# Mutating a minibinder against a Micrococcales DUF559 domain-containing protein

Target sequence: MSVPDALARMLSCRGPVDAIVAIDSALAGRLVTVEEIAARVRGPRQVGARLALRQADARSQSPIETVARLALMQAGLRVEPGVRIAGVGWVDLVVEGRVVVELDGFAYHSGRAEYREDRRRDRELVRQGYLVLRFTYEDVMRSPSMVVRAVQAVLTAQG

Starting binder: GVIEFEVLGRHVRAEYDPEDIAETLYQAIADALEDVDDVDDDEAFDEIVEAVDRAMEMIRRAQ

The predicted pose of the binder on its target:
């Protein structure tokens, strides 16, 4: 079974989140194109899979980013992954152009310098007018709905 | 919540939770279009995408 065949089958047979996690990774690795997958999700029974494929985005660099991005998109929020912000660097997600969502990966970083850099980046984001929320791997993977509610709450508070 | 609309001449009705809107819409559309032969035509699929975008916007405004 080819990579495009396997990914298309996942879209059709499994929850769309798991499929899009795999697809984002494969797109980022240049193992497939969206067109190759789309060719394999045709017909009336595959309309849902073909629509879900539109949510794939190679800019999500890890499963945690894809899961968070999809949960936010499923709630109707506008989400931009992999955004570069001057003075800060690359952030994981920007929601509604106003909320930066940073996602801690599964692996622990032990360096003191990494911790200090994260705090510097957070302060700069706030200085530039962003709201900043940070979620752990467990937060995202065990309760994507909590991530959505937290983001919605800060967006509502700002009006 | 509940949303109803038409796409490709078929009626779509979806009961959705605010945190699971897109997948609910996709399944409801797929169900409504299960006997439509030409859903893969580019123009037909563009209409499906446009209907999804409109439905998402309507739901967003209602929330």
């Amino acid at each position: 079974m080819s990579v495009p065949d396997a990914l298309a089958r996942m879209l059709s047979c499994r929850g769309p989140v798991d499929a899009i996690v795999a697809i984002d990774s494969a797109l980022a690795g240049r193992l497939v194109t969206v067109e190759e997958i789309a060719a394999r999700v045709r017909g009336p029974r595959q309309v849902g899979a073909r629509l879900a494929l539109r949510q794939a985005d190679a800019r999500s660099q890890s499963p945690i980013e894809t899961v968070a991005r999809l949960a936010l998109m499923q709630a109707g929020l506008r989400v931009e992954p992999g955004v570069r912000i001057a003075g800060v660097g690359w952030v994981d997600l920007v929601v509604e152009g106003r909320v930066v969502v940073e996602l801690d990966g599964f692996a622990y970083h032990s360096g003191r310098a990494e911790y200090r850099e994260d705090r510097r980046r957070d302060r700069e984001l706030v200085r530039q007018g962003y709201l900043v929320l940070r979620f752990t791997y467990e937060d995202v993977m065990r309760s994507p709905s909590m991530v959505v509610r937290a983001v919605q709450a800060v967006l509502t508070a700002q009006g | 919540g509940v949303i109803e609309f038409e796409v490709l001449g078929r009626h779509v009705r979806a009961e959705y939770d605010p945190e699971d809107i897109a997948e609910t819409l996709y399944q409801a559309i797929a169900d409504a279009l299960e006997d439509v032969d030409d859903v893969d035509d580019d123009e037909a699929f563009d209409e499906i995408v446009e209907a999804v975008d409109r439905a998402m916007e309507m739901i967003r405004r209602a929330q």

All structures and outcomes here are predictions, obtained by evaluating modelled interfaces rather than by measurement.

## D20S+R60Q

What does D20S+R60Q do to the starting binder, the first parent? Predicted binding is about the same, so the parent stays. Loop residue 20 only grazes target Q74 either way. In helix 2, Q60 replaces packing against target G76 with a hydrogen bond to its backbone.

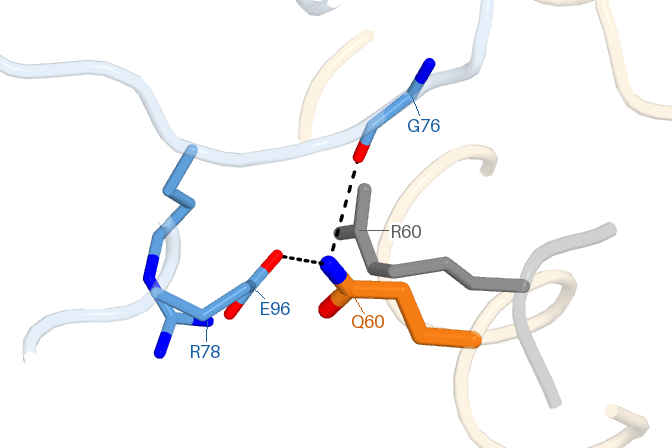
R60Q near target G76, R78 and E96, with the old side chain gray, the new one orange and target residues blue. The close-ups each come from a single predicted structure, whose polar contacts are dashed; only those that persist from model to model count as bonds in the text.

## L33I+D40E

How does L33I+D40E fare? It is a poorer predicted binder and is dropped. In helix 1, residue 33 goes from brushing target P44 to packing on V47. The longer E40 meets target P44 and R50 but loses loop residue D40's salt bridge to R50, which binder D42 takes over. Either mutation could be responsible.

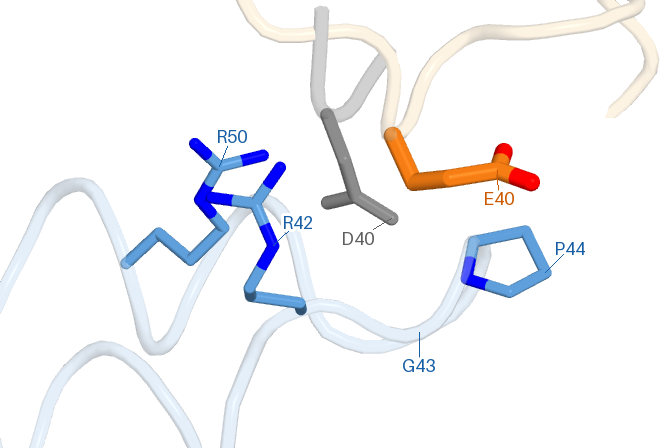
D40E with target R42, G43, P44 and R50.

## A30E

What happens with A30E in helix 1? The modelled interaction gets stronger, and this becomes the parent. Alanine hardly reaches the target. Glutamate packs against target R45, V47 and G48, hydrogen-bonds to the G48 backbone and forms a salt bridge with R14. Its length and negative charge probably suit this arginine-rich patch.

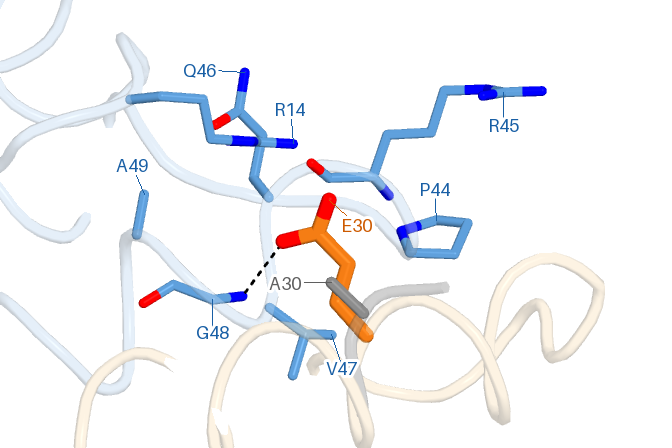
A30E with target R14 and P44 through A49.

## V49R

Can helix 2 take V49R? The calculation strongly disfavors it, and valine stays. Both side chains pack on target R54, but arginine brings positive charges together, so repulsion is a likely cause.

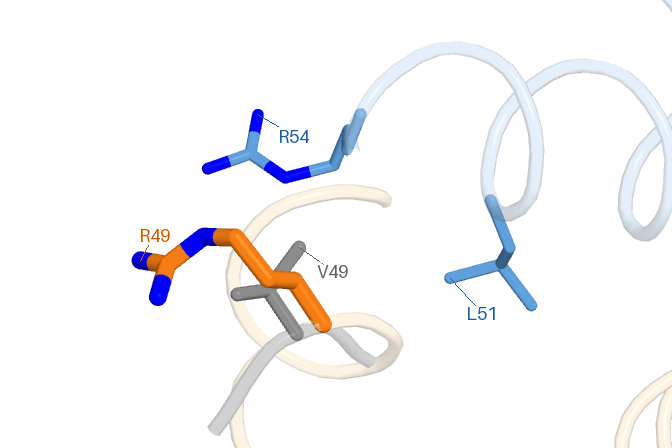
V49R with target L51 and R54.

## D20N

Does D20N matter in the A30E parent? Predicted binding hardly moves, and the mutation is not kept. Asparagine removes the loop residue's charge but, like aspartate, only skims target Q74.

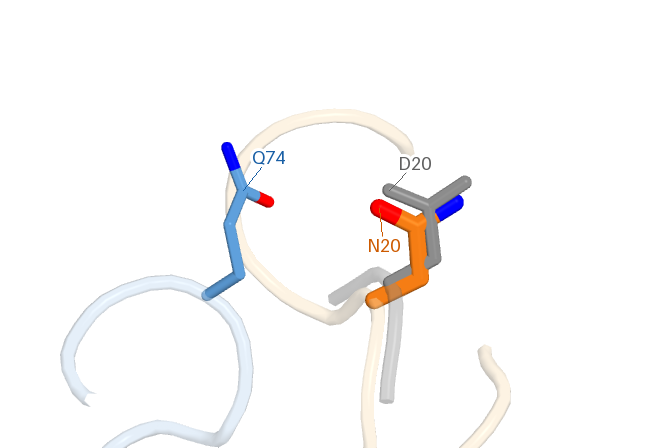
D20N beside target Q74.

## A22Y+F45W

What comes of A22Y+F45W? The pair is expected to help and joins the parent. In helix 1, Y22 retains alanine's contacts with target Q74 and extends its packing to Q55 and M73. In helix 2, W45 packs on target R50 and L51 but loses phenylalanine's contact with R54. Larger rings may cover the surface better, though neither mutation is tested alone.

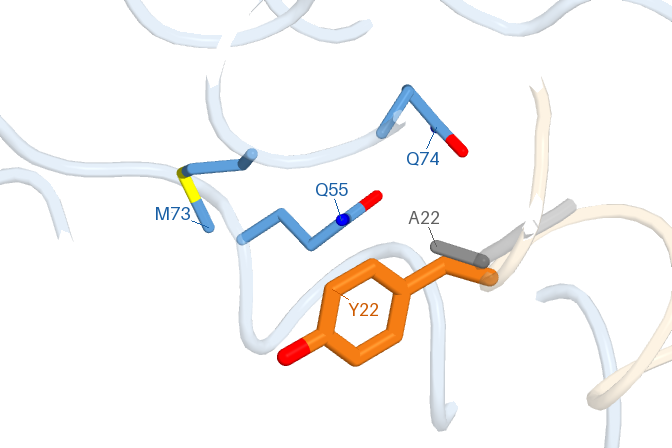
A22Y with target Q55, M73 and Q74.

## I48W

How does helix 2 respond to I48W? This variant is far less likely to bind, by the model, and is discarded. I48 packs on target L51. Tryptophan may be too bulky here, but the model cannot place the variant reliably, so its contacts are unknown.

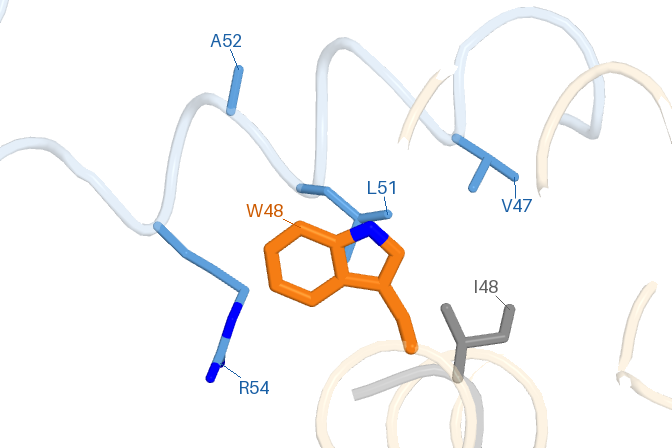
I48W laid onto the parent's pose, with target V47, L51, A52 and R54.

## D20N

What does D20N do in the parent carrying A22Y+F45W? It gives a better predicted binder and is carried forward. Where D20 grazes target Q74, N20 makes a backbone-to-backbone hydrogen bond with it. Since the side chain does not make this bond and the mutation is neutral in the earlier parent, the benefit may reflect a context-dependent shift of the loop.

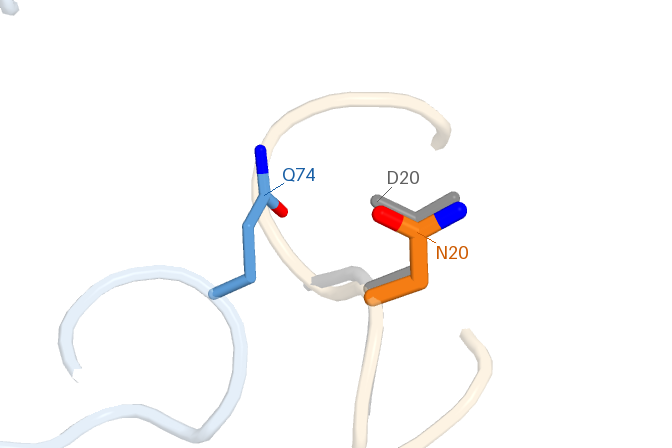
D20N next to target Q74.

## L33Y

What follows from L33Y in helix 1? The modelled interaction gets much weaker, so leucine remains. Both residues scarcely reach target P44. Farther away, binder Y22 gains contacts, but N20 and I21 lose their backbone-to-backbone bonds with target Q74. The ring may shift how the binder sits, though local contacts do not explain the result.

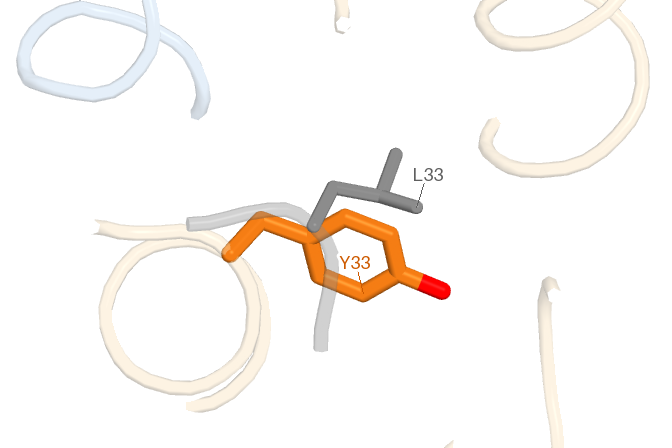
L33Y, with no target residue near enough to draw.

## V36P

How is V36P received in the loop between the helices? It is expected to hurt and is set aside. Valine brushes target P44, whereas proline makes no lasting contact. Binder N20 and I21 also lose hydrogen bonds to target Q74, suggesting that a stiffer loop alters the wider fit.

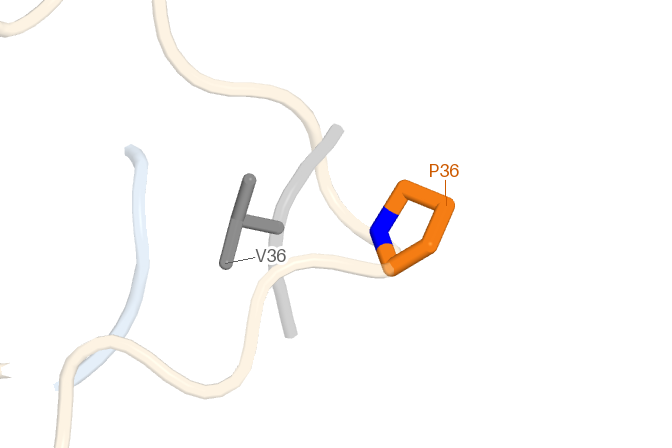
V36P, with no target residue within drawing range.

## I48F

Does I48F suit helix 2? It is a far poorer predicted binder and is not kept. Phenylalanine retains isoleucine's packing on target L51 and adds V47, while binder I21 and Q63 lose contacts with target Q74 and A75, respectively. Together with I48W, this suggests that an aromatic ring crowds the position.

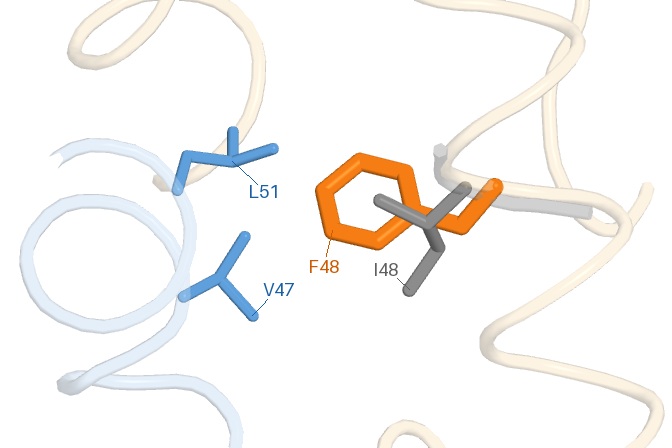
I48F with target V47 and L51.

## V39D

What is the effect of V39D in the connecting loop? The calculation disfavors it, so the parent stands. Aspartate gains a salt bridge with target R50, packing on R42 and a hydrogen bond to G43, but gives up valine's packing on G43, P44 and V47. Nonpolar contact appears more valuable here than added charge.

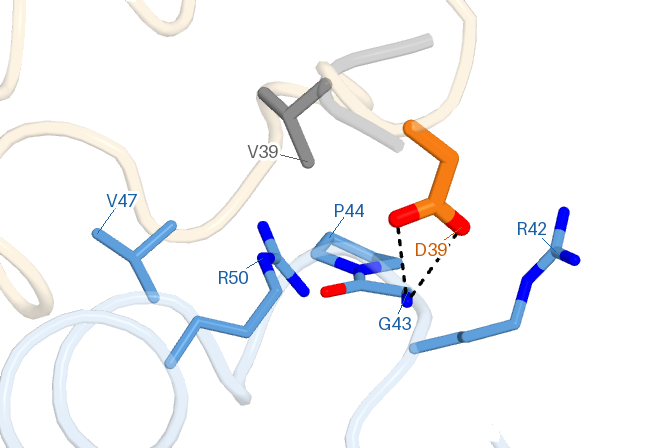
V39D with target R42, G43, P44, V47 and R50.

## E23Q

Does E23Q in helix 1 make a difference? The modelled interaction is essentially unchanged, and E23 stays. Glutamine keeps the backbone hydrogen bond to target Q74 and adds packing on P16, while binder N20 loses its bond to Q74. The charge at position 23 seems dispensable.

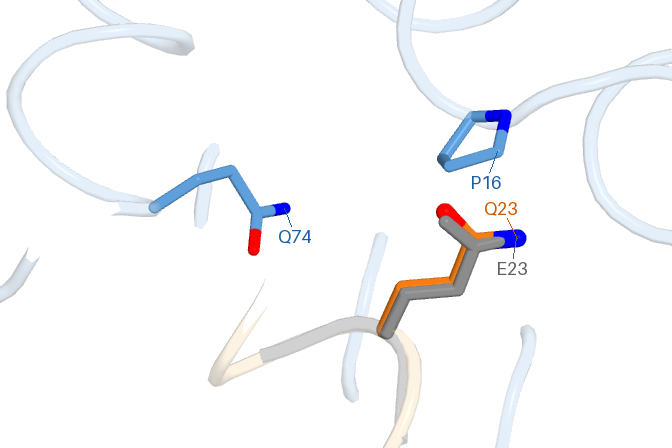
E23Q with target P16 and Q74.

## V52G

What does V52G do to helix 2? The variant is less likely to bind, by the model, and is dropped. Valine packs on target L51, but glycine has no side chain to do so. Lost hydrophobic contact is a plausible cause, and glycine may also loosen the helix.

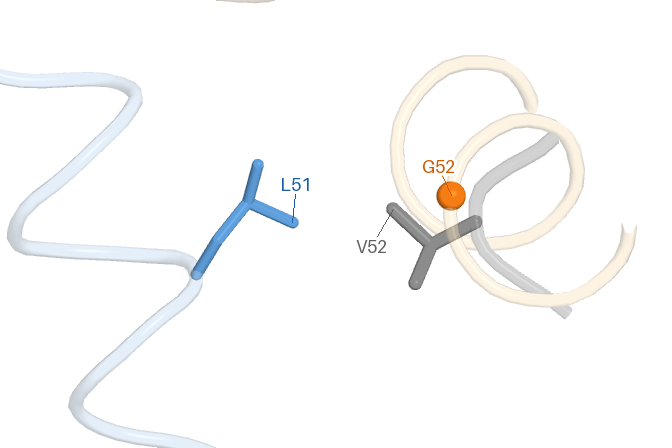
V52G beside target L51.

## E34D

How does E34D compare with the parent? Predicted binding stays level, and the mutation is not adopted. Either acidic residue at this loop position only brushes target P44, so its length probably matters little.

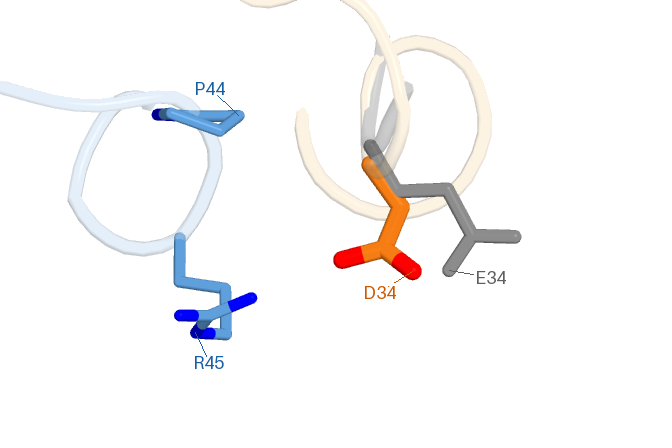
E34D near target P44 and R45.

## N20D+Y26A

Where does N20D+Y26A leave the design? The calculation finds little difference, and the parent is retained. D20 gives up asparagine's backbone bond to target Q74. In helix 1, A26 keeps tyrosine's contact with target L51 but loses A52. Binder Y22 now reaches L51 and binder E19 forms a salt bridge with target R149, which may compensate.

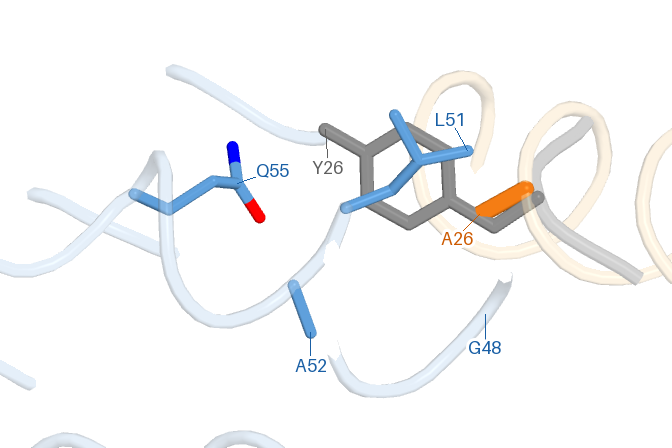
Y26A with target G48, L51, A52 and Q55.

## What the target wants from a binder

The best design carries D20N+A22Y+A30E+F45W and is a far better predicted binder than the starting one.

Final binder: GVIEFEVLGRHVRAEYDPENIYETLYQAIEDALEDVDDVDDDEAWDEIVEAVDRAMEMIRRAQ

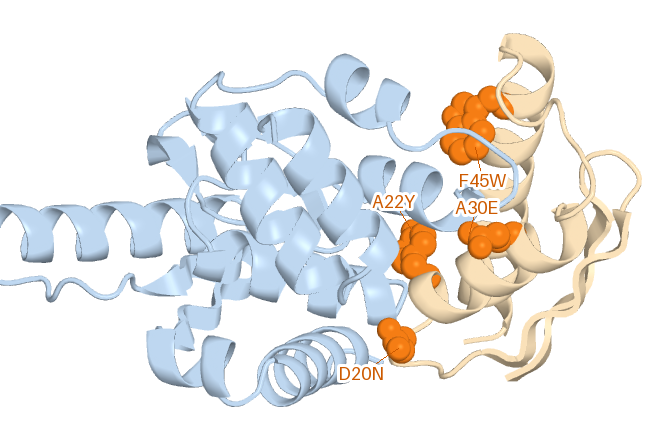
The final complex, with the target pale blue, the binder pale orange and side chains that differ from the start as orange spheres.

The predictions favor a hydrophobic patch around target L51, formed by binder Y26, I29, W45, I48 and V52. Position 48 appears to need an aliphatic side chain rather than a ring, and 52 does better with valine than glycine. Binder V39 supplies nonpolar packing on target P44 and V47.

Binder residues 20 to 23 hold target Q74 through backbone hydrogen bonds. Tyrosine at 22 is favored together with tryptophan at 45, and asparagine at 20 is expected to help only in some backgrounds.

Acidic residues suit selected sites among the target's arginines: binder E30 beside R45, D40 against R50 and E57 against R78. Of these, only E30 is tested alone.

The calculations argue against arginine at binder position 49, facing target R54, and against aspartate at 39. They also disfavor tyrosine at 33 and proline at 36, although those positions hardly contact the target.